# Side-chain swaps in a minibinder against a putative transcriptional regulator

The target is a putative transcriptional regulator from Eubacteriales, possibly a single domain of it.

Target sequence: MNIPIKNNIQKLRESRGLIQEDLAEALGVTRTYLSKLENQRFSPGPGLMQKVCLFFGKELGEVFYIAGGDGSGS

Starting binder sequence: DENIRRFEADIRELEARAAANPGPSAEAIYFRETLQYAKNLFDKYKRLRAAGKPEDAAEIEMTKRNIEFLIRLLLQ

This is the structural model for those sequences.
Amino acid sequence: MNIPIKNNIQKLRESRGLIQEDLAEALGVTRTYLSKLENQRFSPGPGLMQKVCLFFGKELGEVFYIAGGDGSGS
Amino acid sequence: DENIRRFEADIRELEARAAANPGPSAEAIYFRETLQYAKNLFDKYKRLRAAGKPEDAAEIEMTKRNIEFLIRLLLQ
């Protein structure tokens, strides 16, 4: 299984006026971990996805996007 | 409930896929953990629907959409 999940966490964080350290503390992760997540370096597990959604008050599909495609990029 | 029947069918298929790949790989572990999360949300969805409280309507819709997201993730 390929798990190409992308997210818009950086945009949401910046729209709230938060620095990475603030959000990382709220999520219980390091700032370095959050930076890698925002830069699409890995797909987060279900627990972290839930925490992010709870923090922003958003549904999974509002924060995370399934970037799956057949190779055309659609 | 059409959603309940649909989710049961999708989860059954995903459970079969998990059983077909019973390894300790990171991908297999992620699949099983994410499927368990979907199953937990589905249990919640069923409880809320059975209770039938009007004040739960928004939570029911959000739970449904989250289940749909997780199922799409796992089916791809």

All structures and binding outcomes described here are computed predictions, not measurements.

## Met62Ser

Met62Ser is a predicted gain for binding over the starting design. In the binder's third helix, Met62 only rests against target Glu59. Serine keeps that contact and adds a hydrogen bond, so a small hydroxyl side chain probably suits this acidic neighbor better. Binder Asn66 also reaches target Glu59, and binder Leu73 reaches target Ile3. This candidate becomes the running best.

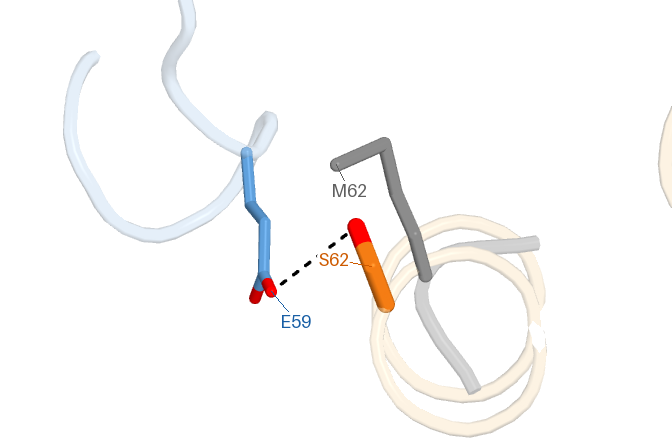
Met62Ser beside target Glu59, with the old side chain gray, the new one orange and the target blue. Each close-up shows one of several predicted models, with close polar atoms joined by dashes; the text counts only contacts that most of the models share.

## Arg72Ile and Leu73Trp

Relative to the running best, Arg72Ile with Leu73Trp makes the predicted interaction much weaker. Both original residues, in helix 3, touch target Ile66, and the leucine also meets target Ile3 and Ile5. The candidate cannot be placed reliably on the target. Tryptophan may be too bulky, or the arginine may be needed, and neither swap is kept.

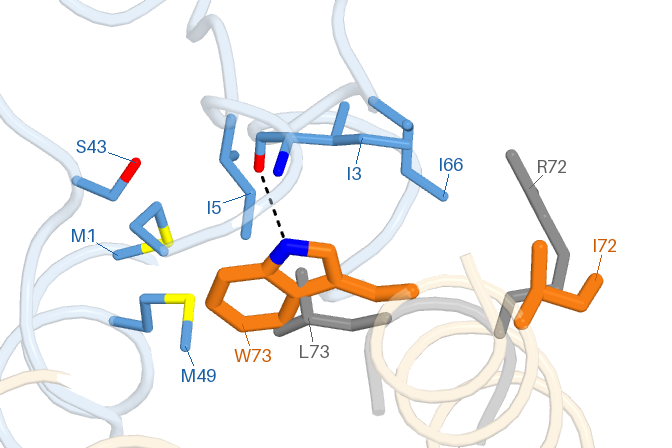
Arg72Ile and Leu73Trp near target Ile3, Ile5 and Ile66.

## Leu73Val

Leu73Val is a probable wash for predicted binding. Valine touches the same target residues as leucine, Ile3, Ile5 and Ile66, which suggests that this hydrophobic patch tolerates a shorter side chain. The binder keeps Leu73.

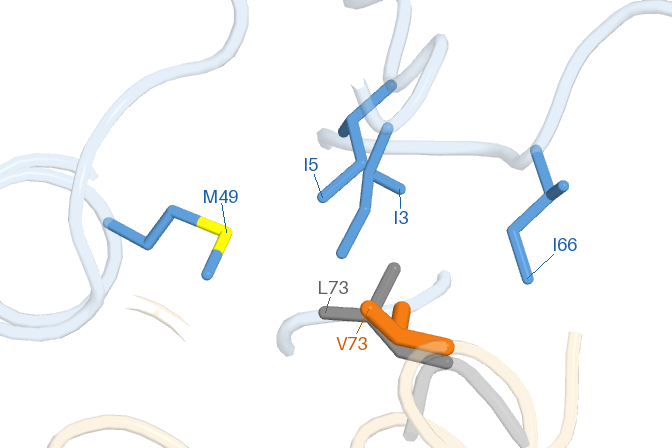
Leu73Val with target Ile3, Ile5, Met49 and Ile66.

## Thr34Ile and Asn66Asp

After Thr34Ile and Asn66Asp, the binder is predicted to bind tighter. In helix 2, Ile34 lies against target Pro46 as threonine did, offering the ring a wholly nonpolar partner. In helix 3, Asp66 preserves asparagine's hydrogen bond to the backbone of target Leu60, but brings a negative charge near target Glu59. Binder Tyr30 shifts its packing from target Gly45 and Pro46 to Pro44, while binder Phe69 picks up target Ile5 and Tyr65.

Better packing may outweigh the charge repulsion, though neither swap can be credited alone. Both enter the running best.

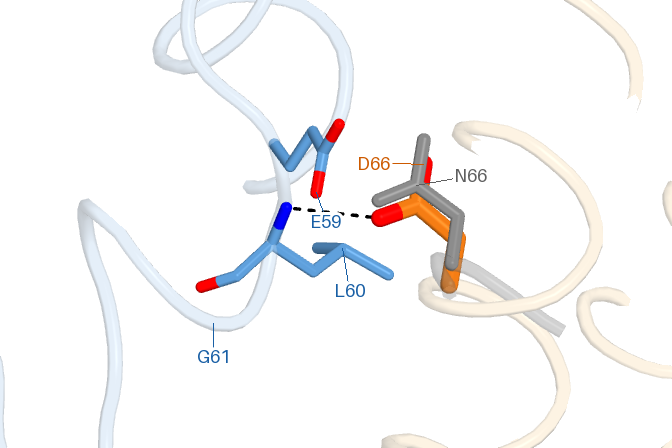
Asn66Asp beside target Glu59, Leu60 and Gly61.

## Tyr30His and Asp66His

Tyr30His with Asp66His is a large predicted loss for binding. Binder Tyr30, in helix 2, touches target Ile3, Ser43 and Pro44 and hydrogen-bonds to the Pro44 backbone, while binder Asp66 bonds to the backbone of target Leu60. No dependable complex emerges with the histidines, whose rings may be unable to reproduce those bonds. The pair is discarded.

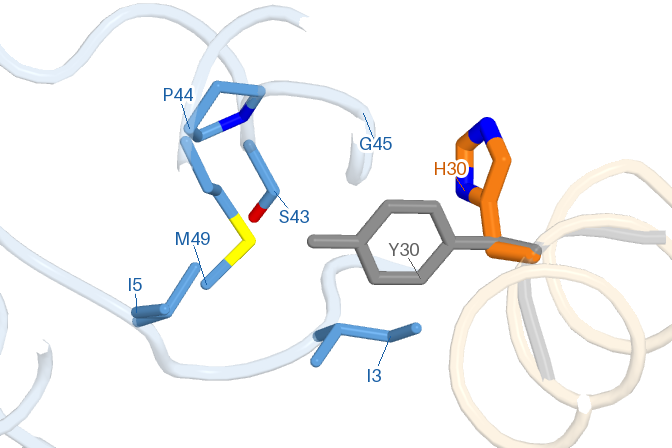
Tyr30His laid onto the earlier design's pose, near target Ile3, Ser43 and Pro44.

## Tyr30Ile and Asp66Lys

Compared with the running best, Tyr30Ile with Asp66Lys makes the modelled interaction far weaker. Isoleucine has no hydroxyl to offer the backbone of target Pro44, and lysine is much longer than the aspartate beside target Leu60. A positive charge near target Glu59 looks attractive, but the binding mode becomes uncertain and no such benefit is apparent. Both swaps are dropped.

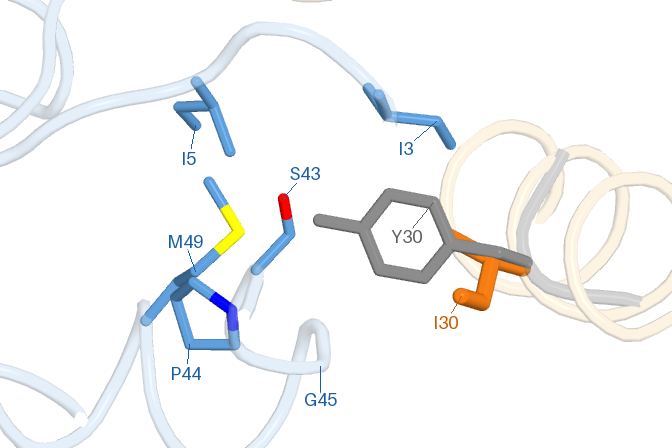
Tyr30Ile superimposed on the earlier design's pose, near target Ile3, Ser43 and Pro44.

## Asp66Pro and Phe69Met

Asp66Pro with Phe69Met is a severe predicted impairment. In the running best, Phe69 of helix 3 spreads across target Ile5, Leu60, Gly61, Phe64, Tyr65 and Ile66. Flexible methionine may fill that site poorly, and proline tends to disrupt a helix. Either could explain why the candidate finds no convincing placement, and it is set aside.

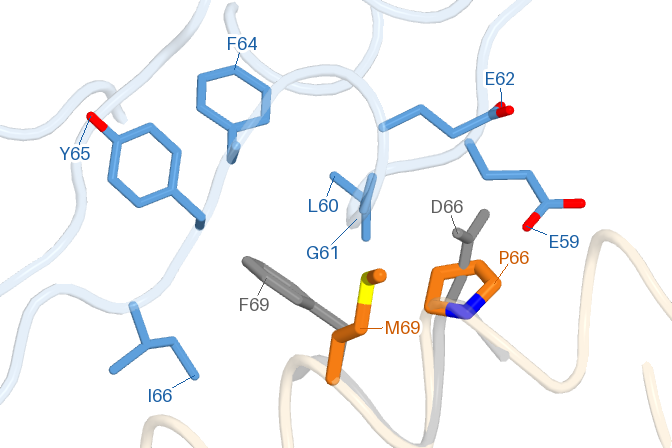
Asp66Pro and Phe69Met laid onto the earlier design's pose, near target Leu60, Phe64 and Ile66.

## Ile34Val and Arg65Lys

After Ile34Val and Arg65Lys, the binder is expected to bind more loosely. Valine still touches target Pro46. In helix 3, however, Arg65 forms a salt bridge with target Glu59, which lysine reduces to simple contact despite having the same charge. Binder Tyr30 also loses its packing against target Pro44. The missing bridge is a plausible cause, although the smaller valine may contribute. The running best is unchanged.

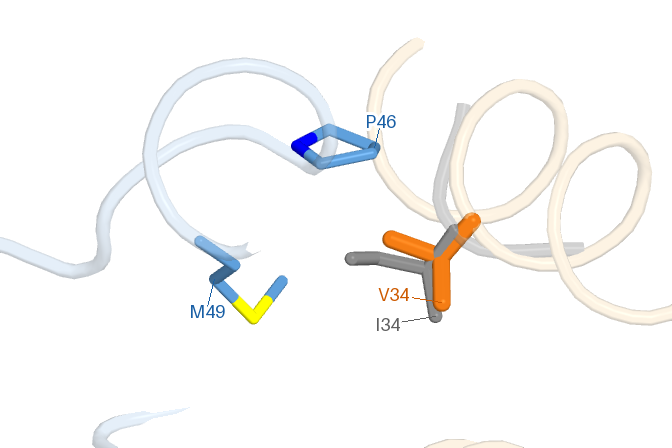
Ile34Val beside target Pro46 and Met49.

## Arg65Ala

Arg65Ala alone is a predicted loss for binding. Alanine hardly reaches target Glu59 and cannot form the salt bridge. Binder Asp66 no longer sits close to that glutamate, but any relief from repulsion appears insufficient to compensate. This single swap supports a role for the bridge, and the arginine stays.

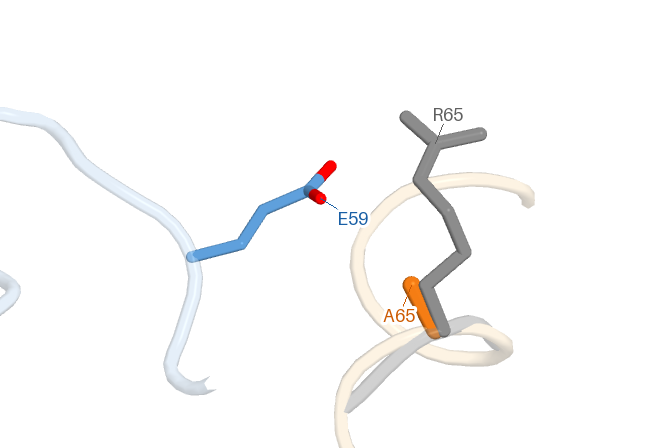
Arg65Ala opposite target Glu59.

## Tyr30Gln and Leu70Met

Relative to the running best, Tyr30Gln with Leu70Met makes the computed interaction much weaker. Glutamine touches only target Met1, giving up tyrosine's packing and its bond to the backbone of target Pro44. In helix 3, Met70 retains target Leu60 and adds target Met49. Elsewhere, binder Tyr37 loses target Leu60 and binder Phe69 loses target Ile5. Removing the tyrosine seems the likelier cause, but the effects are not separated. Neither swap is kept.

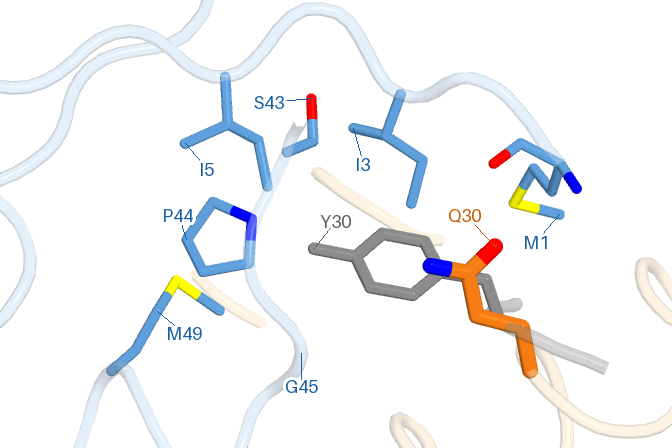
Tyr30Gln with target Met1, Ile3, Ser43 and Pro44.

## Phe69Tyr and Arg72Lys

Phe69Tyr with Arg72Lys is a major predicted impairment. Both swaps are chemically conservative, yet no trustworthy complex results. The added hydroxyl may fit badly in the largely nonpolar site around target Leu60 and Phe64, or lysine may fail to replace arginine against target Ile66. The candidate is rejected.

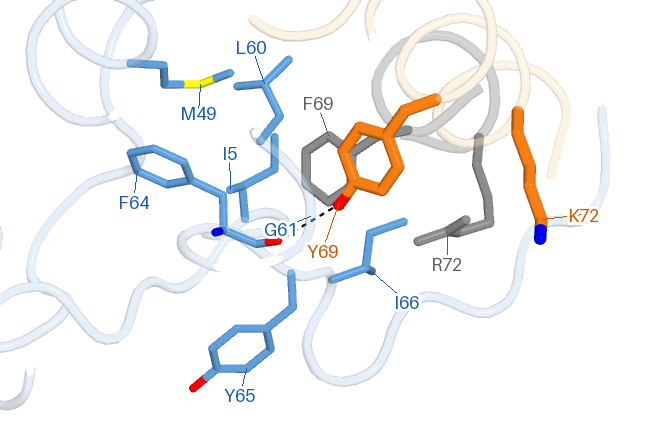
Phe69Tyr and Arg72Lys near target Leu60, Phe64, Tyr65 and Ile66.

## Ser62Thr and Asp66Glu

After Ser62Thr and Asp66Glu, the binder is predicted to bind far more loosely. Threonine preserves serine's hydrogen bond and packing with target Glu59. Binder Glu66 still touches target Leu60 but loses the bond to its backbone. This suggests that one extra methylene spoils the geometry, although a cost from threonine cannot be excluded. The binder keeps Ser62 and Asp66.

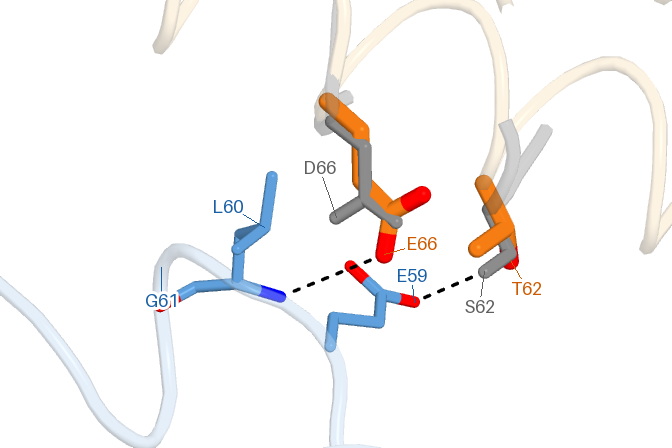
Ser62Thr and Asp66Glu beside target Glu59, Leu60 and Gly61.

## Phe69Val and Leu73Ile

Phe69Val with Leu73Ile is a heavy loss for predicted binding. The model cannot settle on a bound arrangement. Valine is probably too small to cover the surface from target Leu60 to Ile66 as phenylalanine does. Since binder position 73 tolerated a β-branched residue earlier, suspicion falls mainly on position 69. Neither swap goes forward.

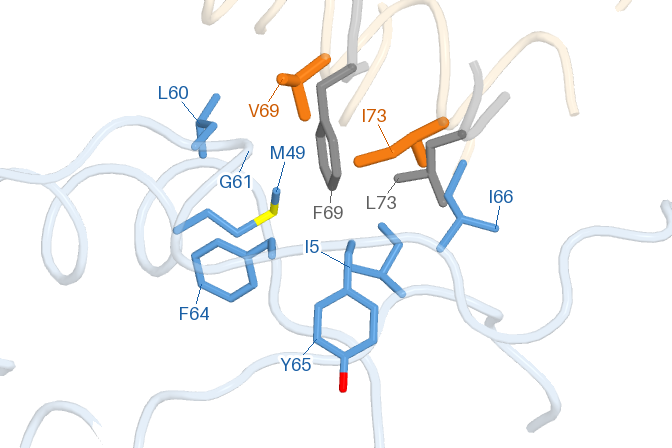
Phe69Val and Leu73Ile near target Ile5, Leu60, Phe64 and Ile66.

## Ile34Met and Leu73Phe

Against the running best, Ile34Met with Leu73Phe makes the predicted interaction stronger. The longer methionine keeps target Pro46 and extends to target Met49. Binder Phe73 holds target Ile5 and Ile66 but gives up Ile3, and binder Phe69 loses target Ile5. The longer nonpolar side chains may fit the surface better, though the contacts do not show which swap matters more. Both join the running best.

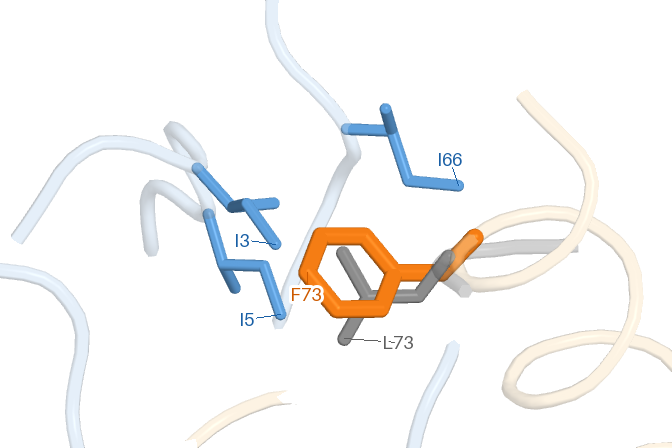
Leu73Phe with target Ile3, Ile5 and Ile66.

## Glu27Asp and Tyr30Trp

Glu27Asp with Tyr30Trp is a large predicted impairment. Glu27, in binder helix 2, only grazes target Asn2, and aspartate makes no lasting contact. Tryptophan keeps the bond to the backbone of target Pro44 but moves its packing to target Ile5. Binder Ser62 gains a hydrogen bond to target Glu59, and binder Phe73 reaches target Pro4. These contacts do not explain so large a drop. The pair is discarded.

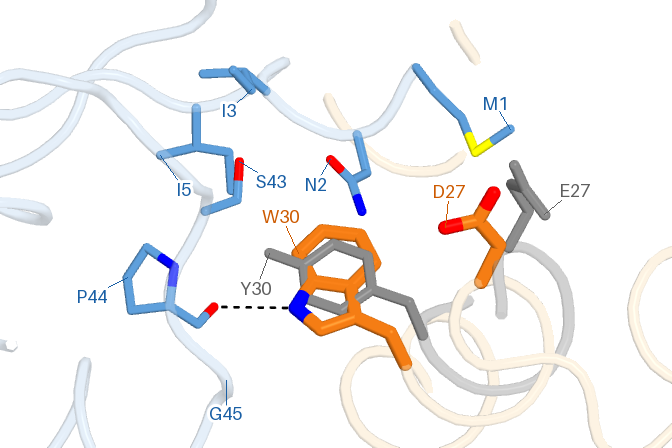
Glu27Asp and Tyr30Trp near target Asn2, Ile5 and Pro44.

## Glu33Arg and Arg65Ala

After Glu33Arg and Arg65Ala, the binder is expected to bind far more loosely. In the running best, Glu33 of helix 2 leans on target Pro46, and binder Arg65 bridges to target Glu59. The candidate has no well-defined position on the target. Arg65Ala alone cost less in an earlier design, so the charge reversal at position 33 probably adds damage of its own. Both swaps are dropped.

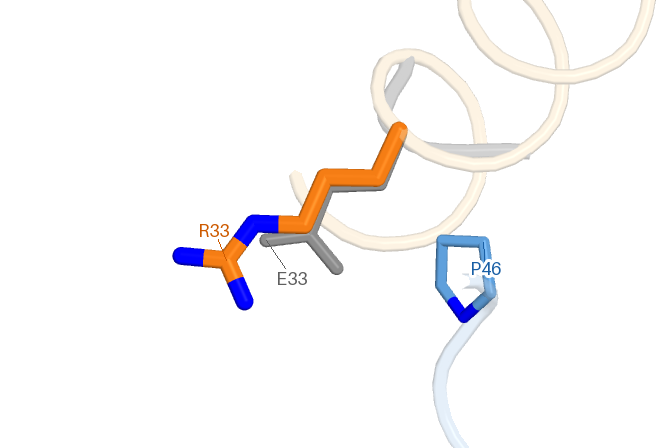
Glu33Arg laid onto the earlier design's pose, beside target Pro46.

## Lys64Arg

Lys64Arg is a non-event for predicted binding. Neither side chain at this helix 3 position engages the target consistently, and the charge is conserved, which probably accounts for the indifference. The binder keeps Lys64.

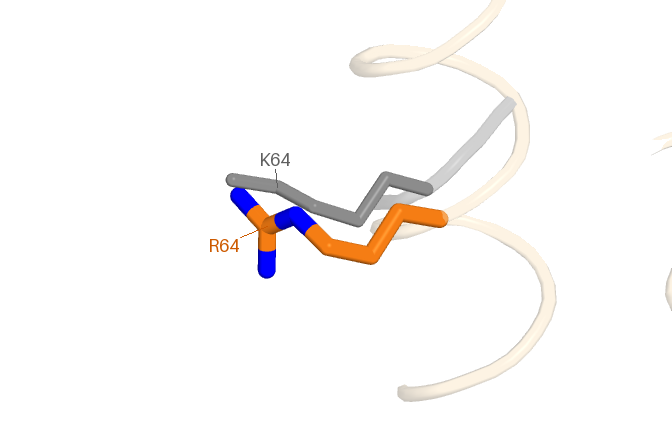
Lys64Arg, with no target residue close enough to be drawn.

## Glu33Met

Relative to the running best, Glu33Met makes the modelled interaction much weaker. Methionine might seem a natural partner for the nonpolar ring of target Pro46, yet this swap alone leaves the bound arrangement in doubt. Glutamate's contact with that proline does not explain the size of the effect. Its charge may help support the binder's own structure, which would also fit the result with arginine. The glutamate stays.

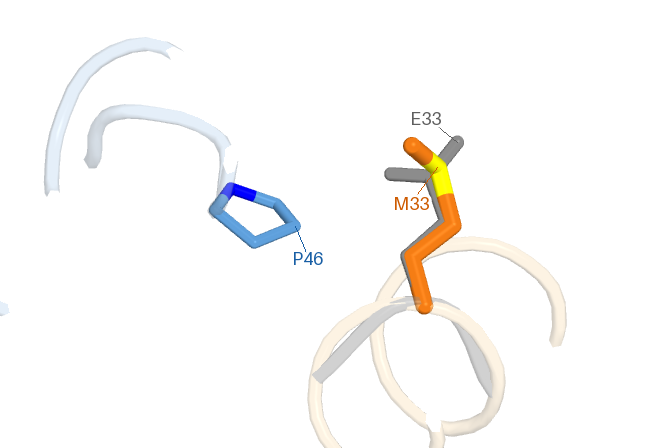
Glu33Met superimposed on the earlier design's pose, beside target Pro46.

## Arg65Lys and Phe69Val

Arg65Lys with Phe69Val is a severe predicted impairment. The swaps remove both the arginine that bridges to target Glu59 and the ring that covers target Leu60, Gly61, Phe64, Tyr65 and Ile66, and no reliable complex is found. The earlier candidate with Arg65Lys lost less, which points to the small valine as the likelier main cause. Neither swap is kept.

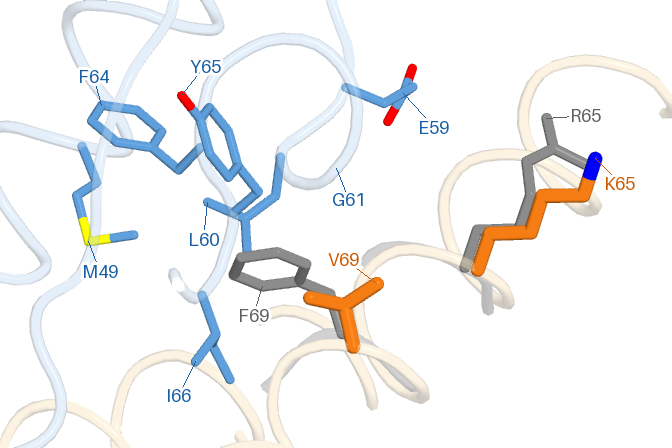
Arg65Lys and Phe69Val near target Glu59, Leu60, Phe64 and Ile66.

## Thr34Met, Met62Ser, Asn66Asp and Leu73Phe together

The best design overall is the candidate that introduces Ile34Met and Leu73Phe. It differs from the start by Thr34Met (by way of isoleucine), Met62Ser, Asn66Asp and Leu73Phe. Its predicted binding is far better than that of the starting design, and its interface is modelled with confidence.

Final binder sequence: DENIRRFEADIRELEARAAANPGPSAEAIYFREMLQYAKNLFDKYKRLRAAGKPEDAAEIESTKRDIEFLIRFLLQ

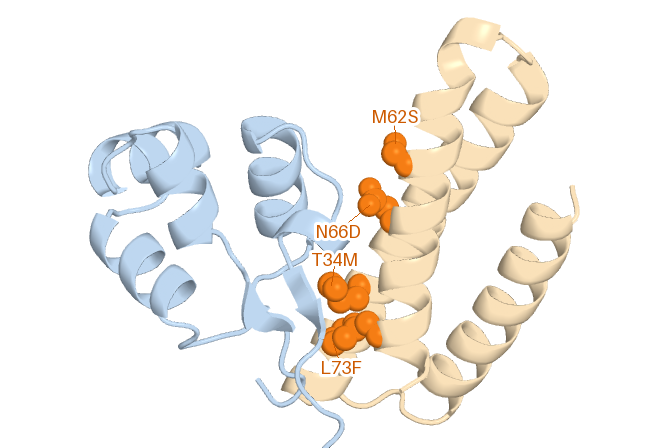
The whole final complex, with the target pale blue, the binder pale orange and the side chains that differ from the start as orange spheres.

## What the predictions favor against this target

The predictions favor broad nonpolar contact from binder helices 2 and 3, secured by a few polar bonds. On helix 2, they favor tyrosine at position 30, bonded to the backbone of target Pro44, glutamate at 33 beside target Pro46, and a long nonpolar residue such as methionine at 34, reaching target Pro46 and Met49. Binder Tyr37 also lines the interface but is never varied.

On helix 3, the preferred partners for target Glu59 are a small serine at position 62 and a salt-bridging arginine at 65. Binder position 66 appears to need a short side chain, aspartate or asparagine, that bonds to the backbone of target Leu60. Binder Phe69 makes the widest contact with the target's hydrophobic surface, supported by Leu70 and Arg72. Position 73 accepts leucine or valine and carries phenylalanine in the best design.

The predictions argue most directly against replacing binder Glu33 or Arg65, where single swaps are costly. Every candidate that replaces binder Tyr30, Asp66, Phe69 or Arg72 also fares far worse, although each carries a second swap that may share the blame. Even conservative swaps at these positions are best treated with caution, since length and shape seem to matter as well as charge.